Student: How does an antibody grip a surface that mixes charged arginines with bulky aromatic rings? That is the problem posed by this site on a DUF1905 domain-containing protein from Saccharomonospora.

The target sequence is: MITEFDARLWVWDPERRDSWMFATLPEDLAEDIRALAGPRRGFGSSRVRVGIGATRWSTSVFPDRTRGYLLPVKRAVRRAEGLRPGDVATVSLELLEL

The starting antibody Fv is: VH: QVQLQQSGADLVRPGASVKLSCTASGFTITSDYIHWVKQRPEQGLEWIGRIDPKYNRPKYAPKFQDKATLTADTSSNTAYLQLSSLTSEDTAVYYCGRFGDEDSWGQGTTLTVSS VL: DIVMTQSQKLMSTSVGDRVSITCKASQIVIQLVAWYQQKPGQSPKPLIYLANNRFTGVPDRFTGSGSGTDFTLTINNVQSDDLADYFCLQEYNPLLTFGAGTKLELK

Predicted starting complex, target first:
């Protein structure tokens, strides 16, 4: 499954500029990922290939009870693409473990 | 090549103060937080605190709030840990480092507090 | 403060075995957990970030798992070079805390 969406970027600890940055997946995409991963993926994480701008990398998306599915954005990607908390990014995402 | 070079081993008397240094190369310390970790002999790791060198703003674990002072000098690309009122409990290896996805550690500084 | 409990202080193993090292958080930390390896006389080496992502250069026989409060570092096909201390770290709270460590040694 390959999809594209816009997401607002946010940091885990807003008082720390180097805290983990996340994009929250749209809820309909989160539901699709859960359905495609099946019951044995109930530990939550799914492997993905991600693109923002010119940068591509692999990581895992994982569930959070209050925020849905979270996509971590690495420090190197933040610098390469000039991403700041509050920015809206266009994210391409490919599910790898299906 | 990213490197955190720490000051050499130190032997000090109880009641004294010491200032340990951590000099970065391959990155500018204002681009990241610098963390400090204590490890007593044959024991685990204790987080002391971190400094935001861009704003010279530290945060400390409660245990170290009255023991440690974290500072940074951006002109020398160096972070510092000052320890005061030294006791034998301060005998340890002290690491500086970065956490998160650009995790890196200095080589450690051995501090011995002995009368 | 968030307490990270590594209930296994010492584990004995053999080359080729599969070993699981556990870490339990005193509250939910979702996946904001890292794992470190430390050999005698060396600084800690990062292995895993965000519970299940390997740092560059870490062999794929090291895997991390877990979410919420219960986390596991699994070493498949243990090598003699893997004999070390292993620590978990939570990054959920800005007041960072480590587990007390698990020593892995040969039987």
């Amino acid at each position: 499954m390959i999809t594209e969406f816009d997401a607002r970027l946010w940091v885990w600890d807003p008082e720390r500029r180097d805290s983990w940055m996340f994009a929250t997946l749209p809820e309909d995409l989160a539901e699709d990922i859960r359905a495609l991963a099946g019951p044995r993926r109930g530990f939550g994480s799914s492997r993905v290939r991600v693109g923002i701008g010119a940068t591509r990398w692999s990581t895992s998306v994982f569930p959070d009870r209050t925020r849905g599915y979270l996509l971590p954005v690495k420090r190197a990607v933040r610098r390469a693409e000039g991403l700041r908390p509050g920015d809206v990014a266009t994210v391409s995402l490919e599910l790898l473990e299906l | 090549q990213v490197q955190l070079q720490q000051s050499g081993a130190d032997l000090v008397r109880p009641g004294a103060s010491v200032k340990l240094s951590c000099t970065a190369s391959g990155f500018t310390i204002t681009s990241d937080y610098i963390h400090w970790v204590k490890q007593r002999p044959e024991q685990g790791l204790e987080w002391i605190g971190r400094i935001d060198p861009k704003y010279n703003r530290p945060k400390y674990a409660p245990k170290f709030q009255d023991k440690a002072t974290l500072t940074a000098d951006t002109s020398s690309n160096t972070a510092y840990l000052q320890l005061s009122s030294l006791t034998s409990e301060d005998t340890a290896v002290y690491y500086c480092g970065r956490f998160g996805d650009e995790d890196s550690w200095g080589q450690g500084t051995t501090l011995t507090v002995s009368s | 403060d968030i307490v990270m409990t590594q209930s296994q202080k010492l584990m004995s193993t053999s080359v080729g075995d599969r070993v699981s090292i556990t870490c339990k958080a005193s509250q939910i930390v979702i996946q904001l957990v890292a794992w470190y390896q430390q050999k005698p006389g060396q600084s800690p080496k990062p292995l895993i970030y965000l519970a299940n992502n390997r740092f560059t250069g870490v062999p794929d026989r090291f895997t991390g798992s877990g979410s919420g409060t219960d986390f596991t570092l699994t070493i498949n096909n243990v090598q003699s070079d893997d004999l070390a201390d292993y620590f978990c770290l939570q990054e959920y709270n800005p007041l960072l805390t480590f587990g007390a460590g698990t020593k892995l040694e040969l039987k």

Tutor: Rings generally like nonpolar cover, while charges need water or polar partners. Every structure and binding effect we discuss is computed, not measured. Numbering runs sequentially along each chain, and residues without a VH or VL label belong to the target.

Student: VL glutamate 91 to phenylalanine, in CDR-L3: good idea or bad idea for binding?

Tutor: Bad idea; predicted binding drops. VL Glu91 hydrogen-bonds to Trp20, which phenylalanine's side chain cannot do. The variant has no reliable pose, so the cause is uncertain. The starting antibody remains the working design.

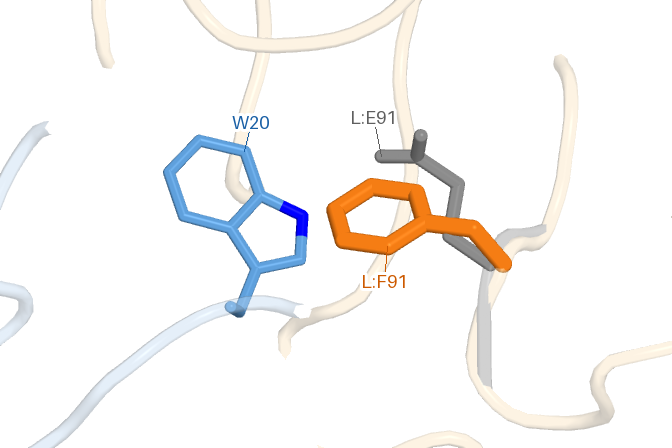
VL glutamate 91 to phenylalanine near Trp20, overlaid on the earlier pose, with the old side chain gray, the new one orange and target residues blue. Each close-up shows one of several predicted models, with close polar atoms joined by dashes; some don't hold up in repeat predictions, and the text doesn't count them.

Student: Does binding survive VL leucine 32 to phenylalanine, in CDR-L1, intact?

Tutor: Yes, and it is predicted to improve. Leucine rests against Trp12 and Trp20; phenylalanine keeps both and reaches Phe22, probably filling this aromatic patch better. Nearby, VL Tyr92 shifts its backbone hydrogen bond from Trp12 to Arg16. The substitution joins the working design.

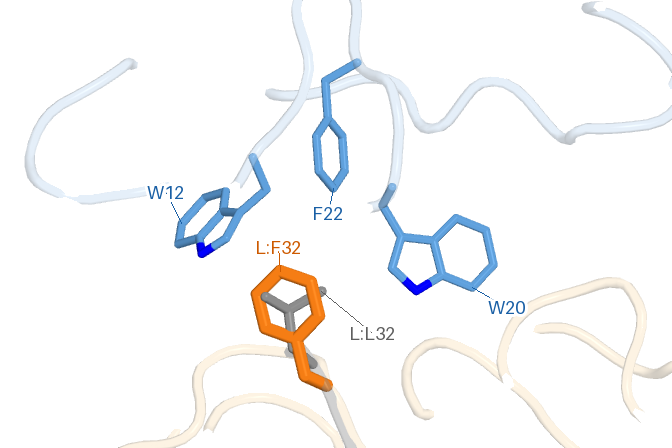
VL leucine 32 to phenylalanine, with Trp12, Trp20 and Phe22.

Student: Tell me what VL asparagine 53 to aspartate, in CDR-L2, does to affinity.

Tutor: Raises it, by prediction. Asparagine hydrogen-bonds to Arg47, Thr59 and the Ser60 backbone. Aspartate gives up Ser60, holds Thr59 and forms a salt bridge with Arg47. Adding a complementary charge in nearly the same shape likely explains the gain. We keep it.

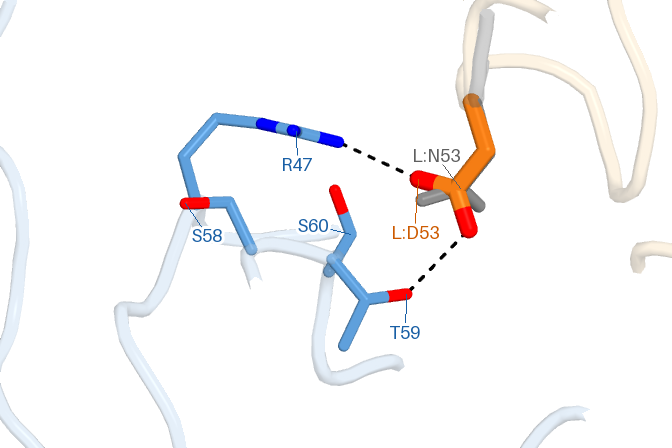
VL asparagine 53 to aspartate, with Arg47, Ser58, Thr59 and Ser60.

Student: Is VH arginine 57 to lysine, in CDR-H2, a good idea or a bad one?

Tutor: Neither, really. Predicted binding holds steady. Both are positive, and neither makes lasting contact with the target. Arginine stays.

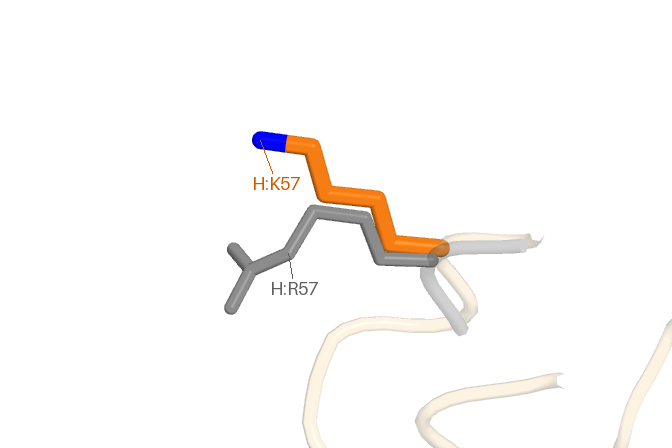
VH arginine 57 to lysine, with no target residue close enough to draw.

Student: Does binding survive VH serine 31 to aspartate, in CDR-H1?

Tutor: Yes, intact in the model. Either residue only grazes Arg17, and the added negative charge forms no salt bridge. Serine stays.

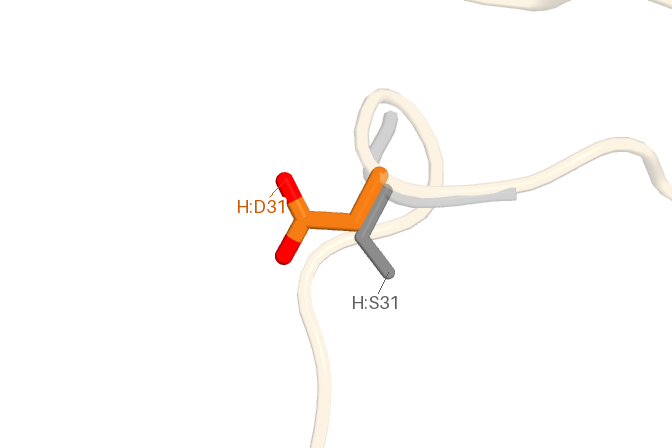
VH serine 31 to aspartate, with no target residue close enough to draw.

Student: Tell me what VL aspartate 53 to threonine does.

Tutor: It lowers predicted affinity. The Arg47 salt bridge and Thr59 hydrogen bond disappear, and neutral threonine merely brushes Thr59 and Ser60. Being small and polar seems insufficient here, so we keep aspartate.

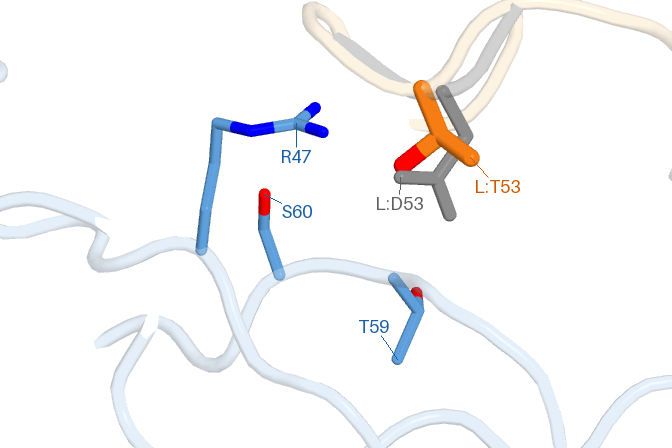
VL aspartate 53 to threonine, with Arg47, Thr59 and Ser60.

Student: VH glycine 100 to leucine, in CDR-H3: good idea or bad?

Tutor: Good idea; computed affinity rises. Glycine, lacking a side chain, hardly meets Trp20 and Arg75. Leucine settles against Asp18 and Trp20, plausibly covering exposed ring surface. The gain comes even though VH Asp52 loses its packing on Arg17, and VL Glu91 a backbone hydrogen bond to Arg16. Leucine enters the working design.

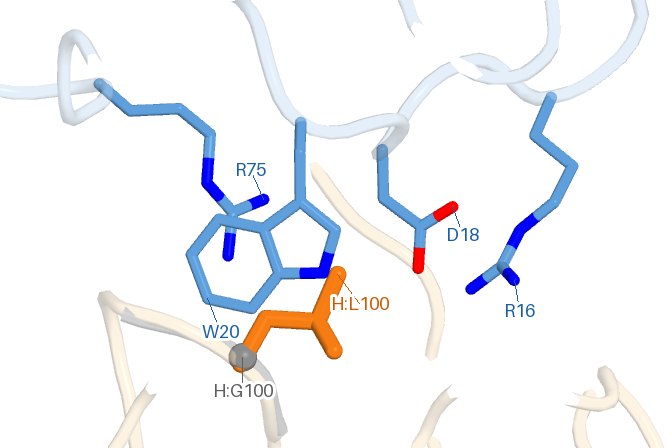
VH glycine 100 to leucine, with Arg16, Asp18, Trp20 and Arg75.

Student: Does binding come through VL glutamate 91 to aspartate intact?

Tutor: No, it is predicted to weaken. Glutamate now only skims Arg16 and Trp20, whereas the shorter aspartate hydrogen-bonds to Trp20 and, through its backbone, to Arg16. The contacts don't explain the drop. Glutamate stays.

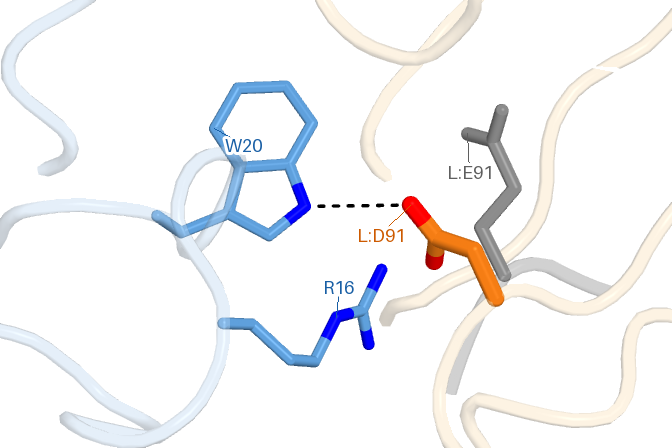
VL glutamate 91 to aspartate, with Arg16 and Trp20.

Student: Tell me what VH serine 31 to aspartate does in the current working design.

Tutor: It leaves predicted affinity about the same. Serine grazes Arg17, while aspartate now finds no stable partner. The position seems too peripheral to use the charge, and serine remains.

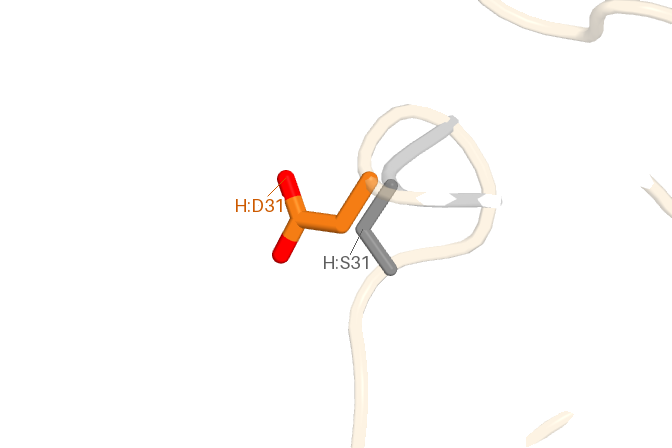
VH serine 31 to aspartate, with no target residue near enough to show.

Student: VL leucine 50 to arginine, in CDR-L2: good or bad?

Tutor: Bad; modelled binding drops. Both lie against Trp20 and Pro72, so the partners alone don't explain it. Perhaps a positive charge is costly in this nonpolar spot on an already basic surface. We retain leucine.

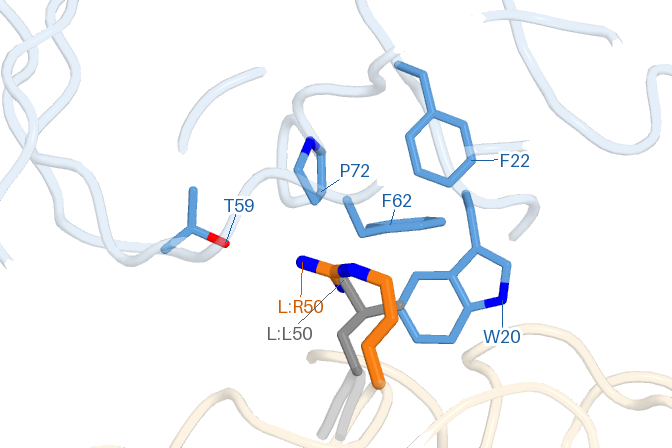
VL leucine 50 to arginine, with Trp20, Phe22, Thr59, Phe62 and Pro72.

Student: Does binding survive VH tyrosine 33 to valine, in CDR-H1?

Tutor: Yes, essentially intact by prediction. Valine keeps tyrosine's packing on Asp18 but loses its hydrogen bond to the Arg17 backbone. New hydrogen bonds, from the VH Asp32 backbone to Arg17 and from VH His35 to Asp18, may compensate. With no clear gain, tyrosine stays.

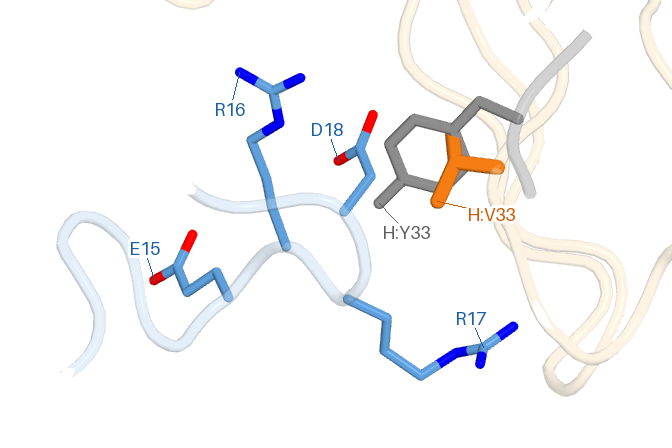
VH tyrosine 33 to valine, with Glu15, Arg16, Arg17 and Asp18.

Student: Tell me what VH arginine 57 to lysine does at this step.

Tutor: It leaves computed affinity much as it is. Again neither side chain engages the target steadily, and the working design is unchanged.

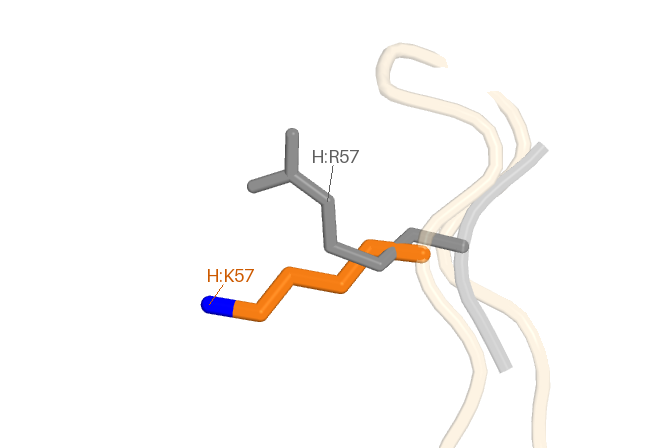
VH arginine 57 to lysine, with no target residue near enough to show.

Student: VL tyrosine 49 to phenylalanine, in the framework: good idea or bad?

Tutor: Neither; expected binding holds steady. Both rings press against Trp20, suggesting that the hydroxyl adds little. We stay with tyrosine.

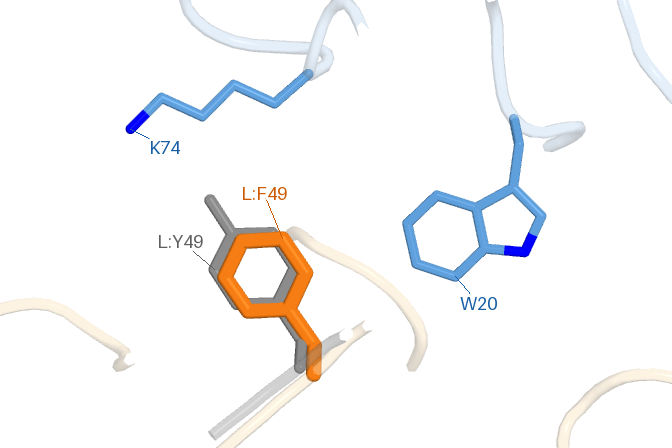
VL tyrosine 49 to phenylalanine, with Trp20 and Lys74.

Student: Does binding survive VH tyrosine 33 to isoleucine?

Tutor: Yes, with little predicted change. Like valine, isoleucine touches Asp18 and drops the bond to the Arg17 backbone. Here the new hydrogen bonds seen with valine don't appear, so tyrosine's bond may simply be dispensable. Tyrosine remains.

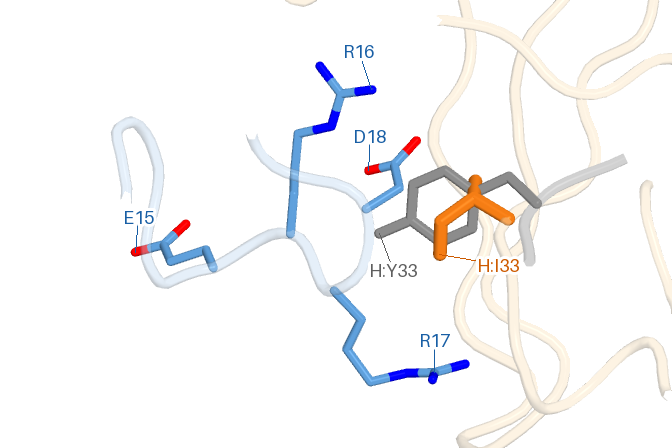
VH tyrosine 33 to isoleucine, with Glu15, Arg16, Arg17 and Asp18.

Student: Tell me what VH aspartate 101 to threonine, in CDR-H3, does to affinity.

Tutor: It lowers predicted affinity sharply. Aspartate nestles against Trp20, Lys74 and Arg75, making both a salt bridge to Arg75 and a hydrogen bond to its backbone. Threonine keeps only the packing on Trp20 and Arg75. VH Phe99 also loses its backbone bond to Arg75, and VH Leu100 its contact with Trp20, so the carboxylate probably anchors the loop. Aspartate stays.

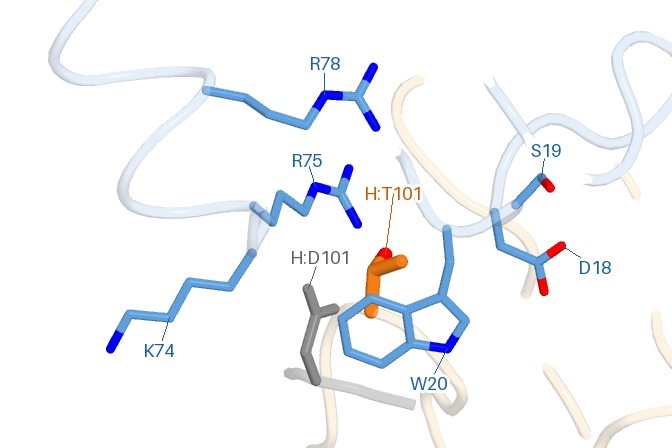
VH aspartate 101 to threonine, with Asp18, Trp20, Lys74, Arg75 and Arg78.

Student: VL aspartate 53 to tyrosine: good idea or bad?

Tutor: Bad idea; predicted binding falls steeply. Tyrosine still leans on Thr59 and hydrogen-bonds to the Ser58 backbone, but forfeits the Arg47 salt bridge and Thr59 hydrogen bond. Threonine loses those too, so tyrosine's bulk may account for the larger drop. We keep aspartate.

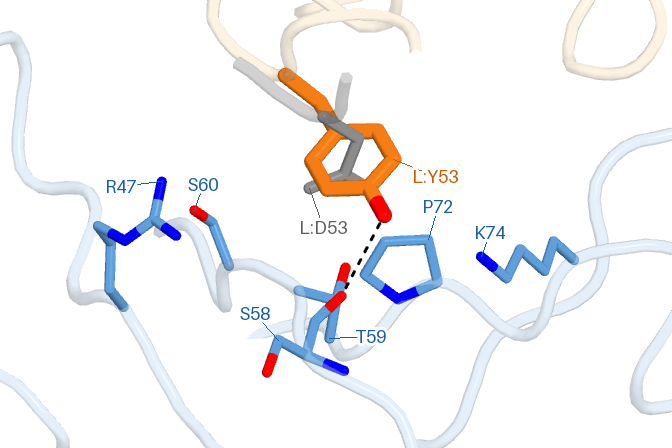
VL aspartate 53 to tyrosine, with Arg47, Ser58, Thr59 and Ser60.

Student: Which design comes out best?

Tutor: The one combining VL leucine 32 to phenylalanine, VL asparagine 53 to aspartate and VH glycine 100 to leucine. It is predicted to bind far better than the start, with a confidently modelled interface.

Its sequence is: VH: QVQLQQSGADLVRPGASVKLSCTASGFTITSDYIHWVKQRPEQGLEWIGRIDPKYNRPKYAPKFQDKATLTADTSSNTAYLQLSSLTSEDTAVYYCGRFLDEDSWGQGTTLTVSS VL: DIVMTQSQKLMSTSVGDRVSITCKASQIVIQFVAWYQQKPGQSPKPLIYLANDRFTGVPDRFTGSGSGTDFTLTINNVQSDDLADYFCLQEYNPLLTFGAGTKLELK

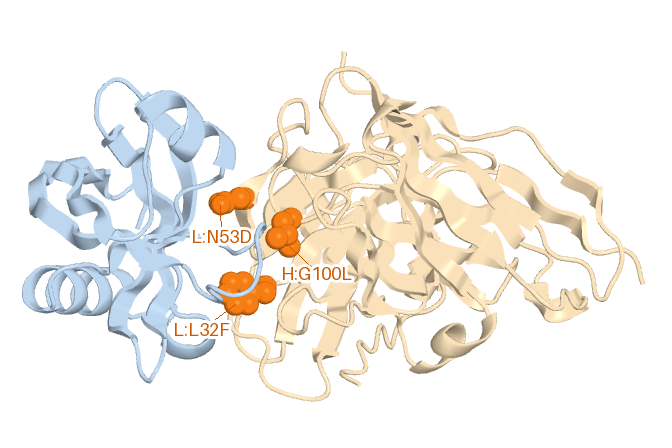
The final complex, with the target pale blue, the binder pale orange and side chains that differ from the start as orange spheres.

Student: So what does this target want from a binder?

Tutor: The predictions favor nonpolar cover around Trp20: an aromatic ring at VL 32 that also reaches Trp12 and Phe22, leucine at VH 100 and VL 50, and tyrosine or phenylalanine at VL 49. They also favor well-placed carboxylates, above all VL Asp53 facing Arg47 and VH Asp101 facing Arg75. VH Asp32, Asp52 and Glu102 add modelled salt bridges to Arg75, Arg17 and Arg79 respectively, though no step tests them.

The substitutions tried at VH 31, 33 and 57 make little predicted difference. What the predictions disfavor is neutralizing VL Asp53 or VH Asp101, putting a bulky ring at VL 53 or arginine at VL 50, and replacing VL Glu91 with phenylalanine or aspartate.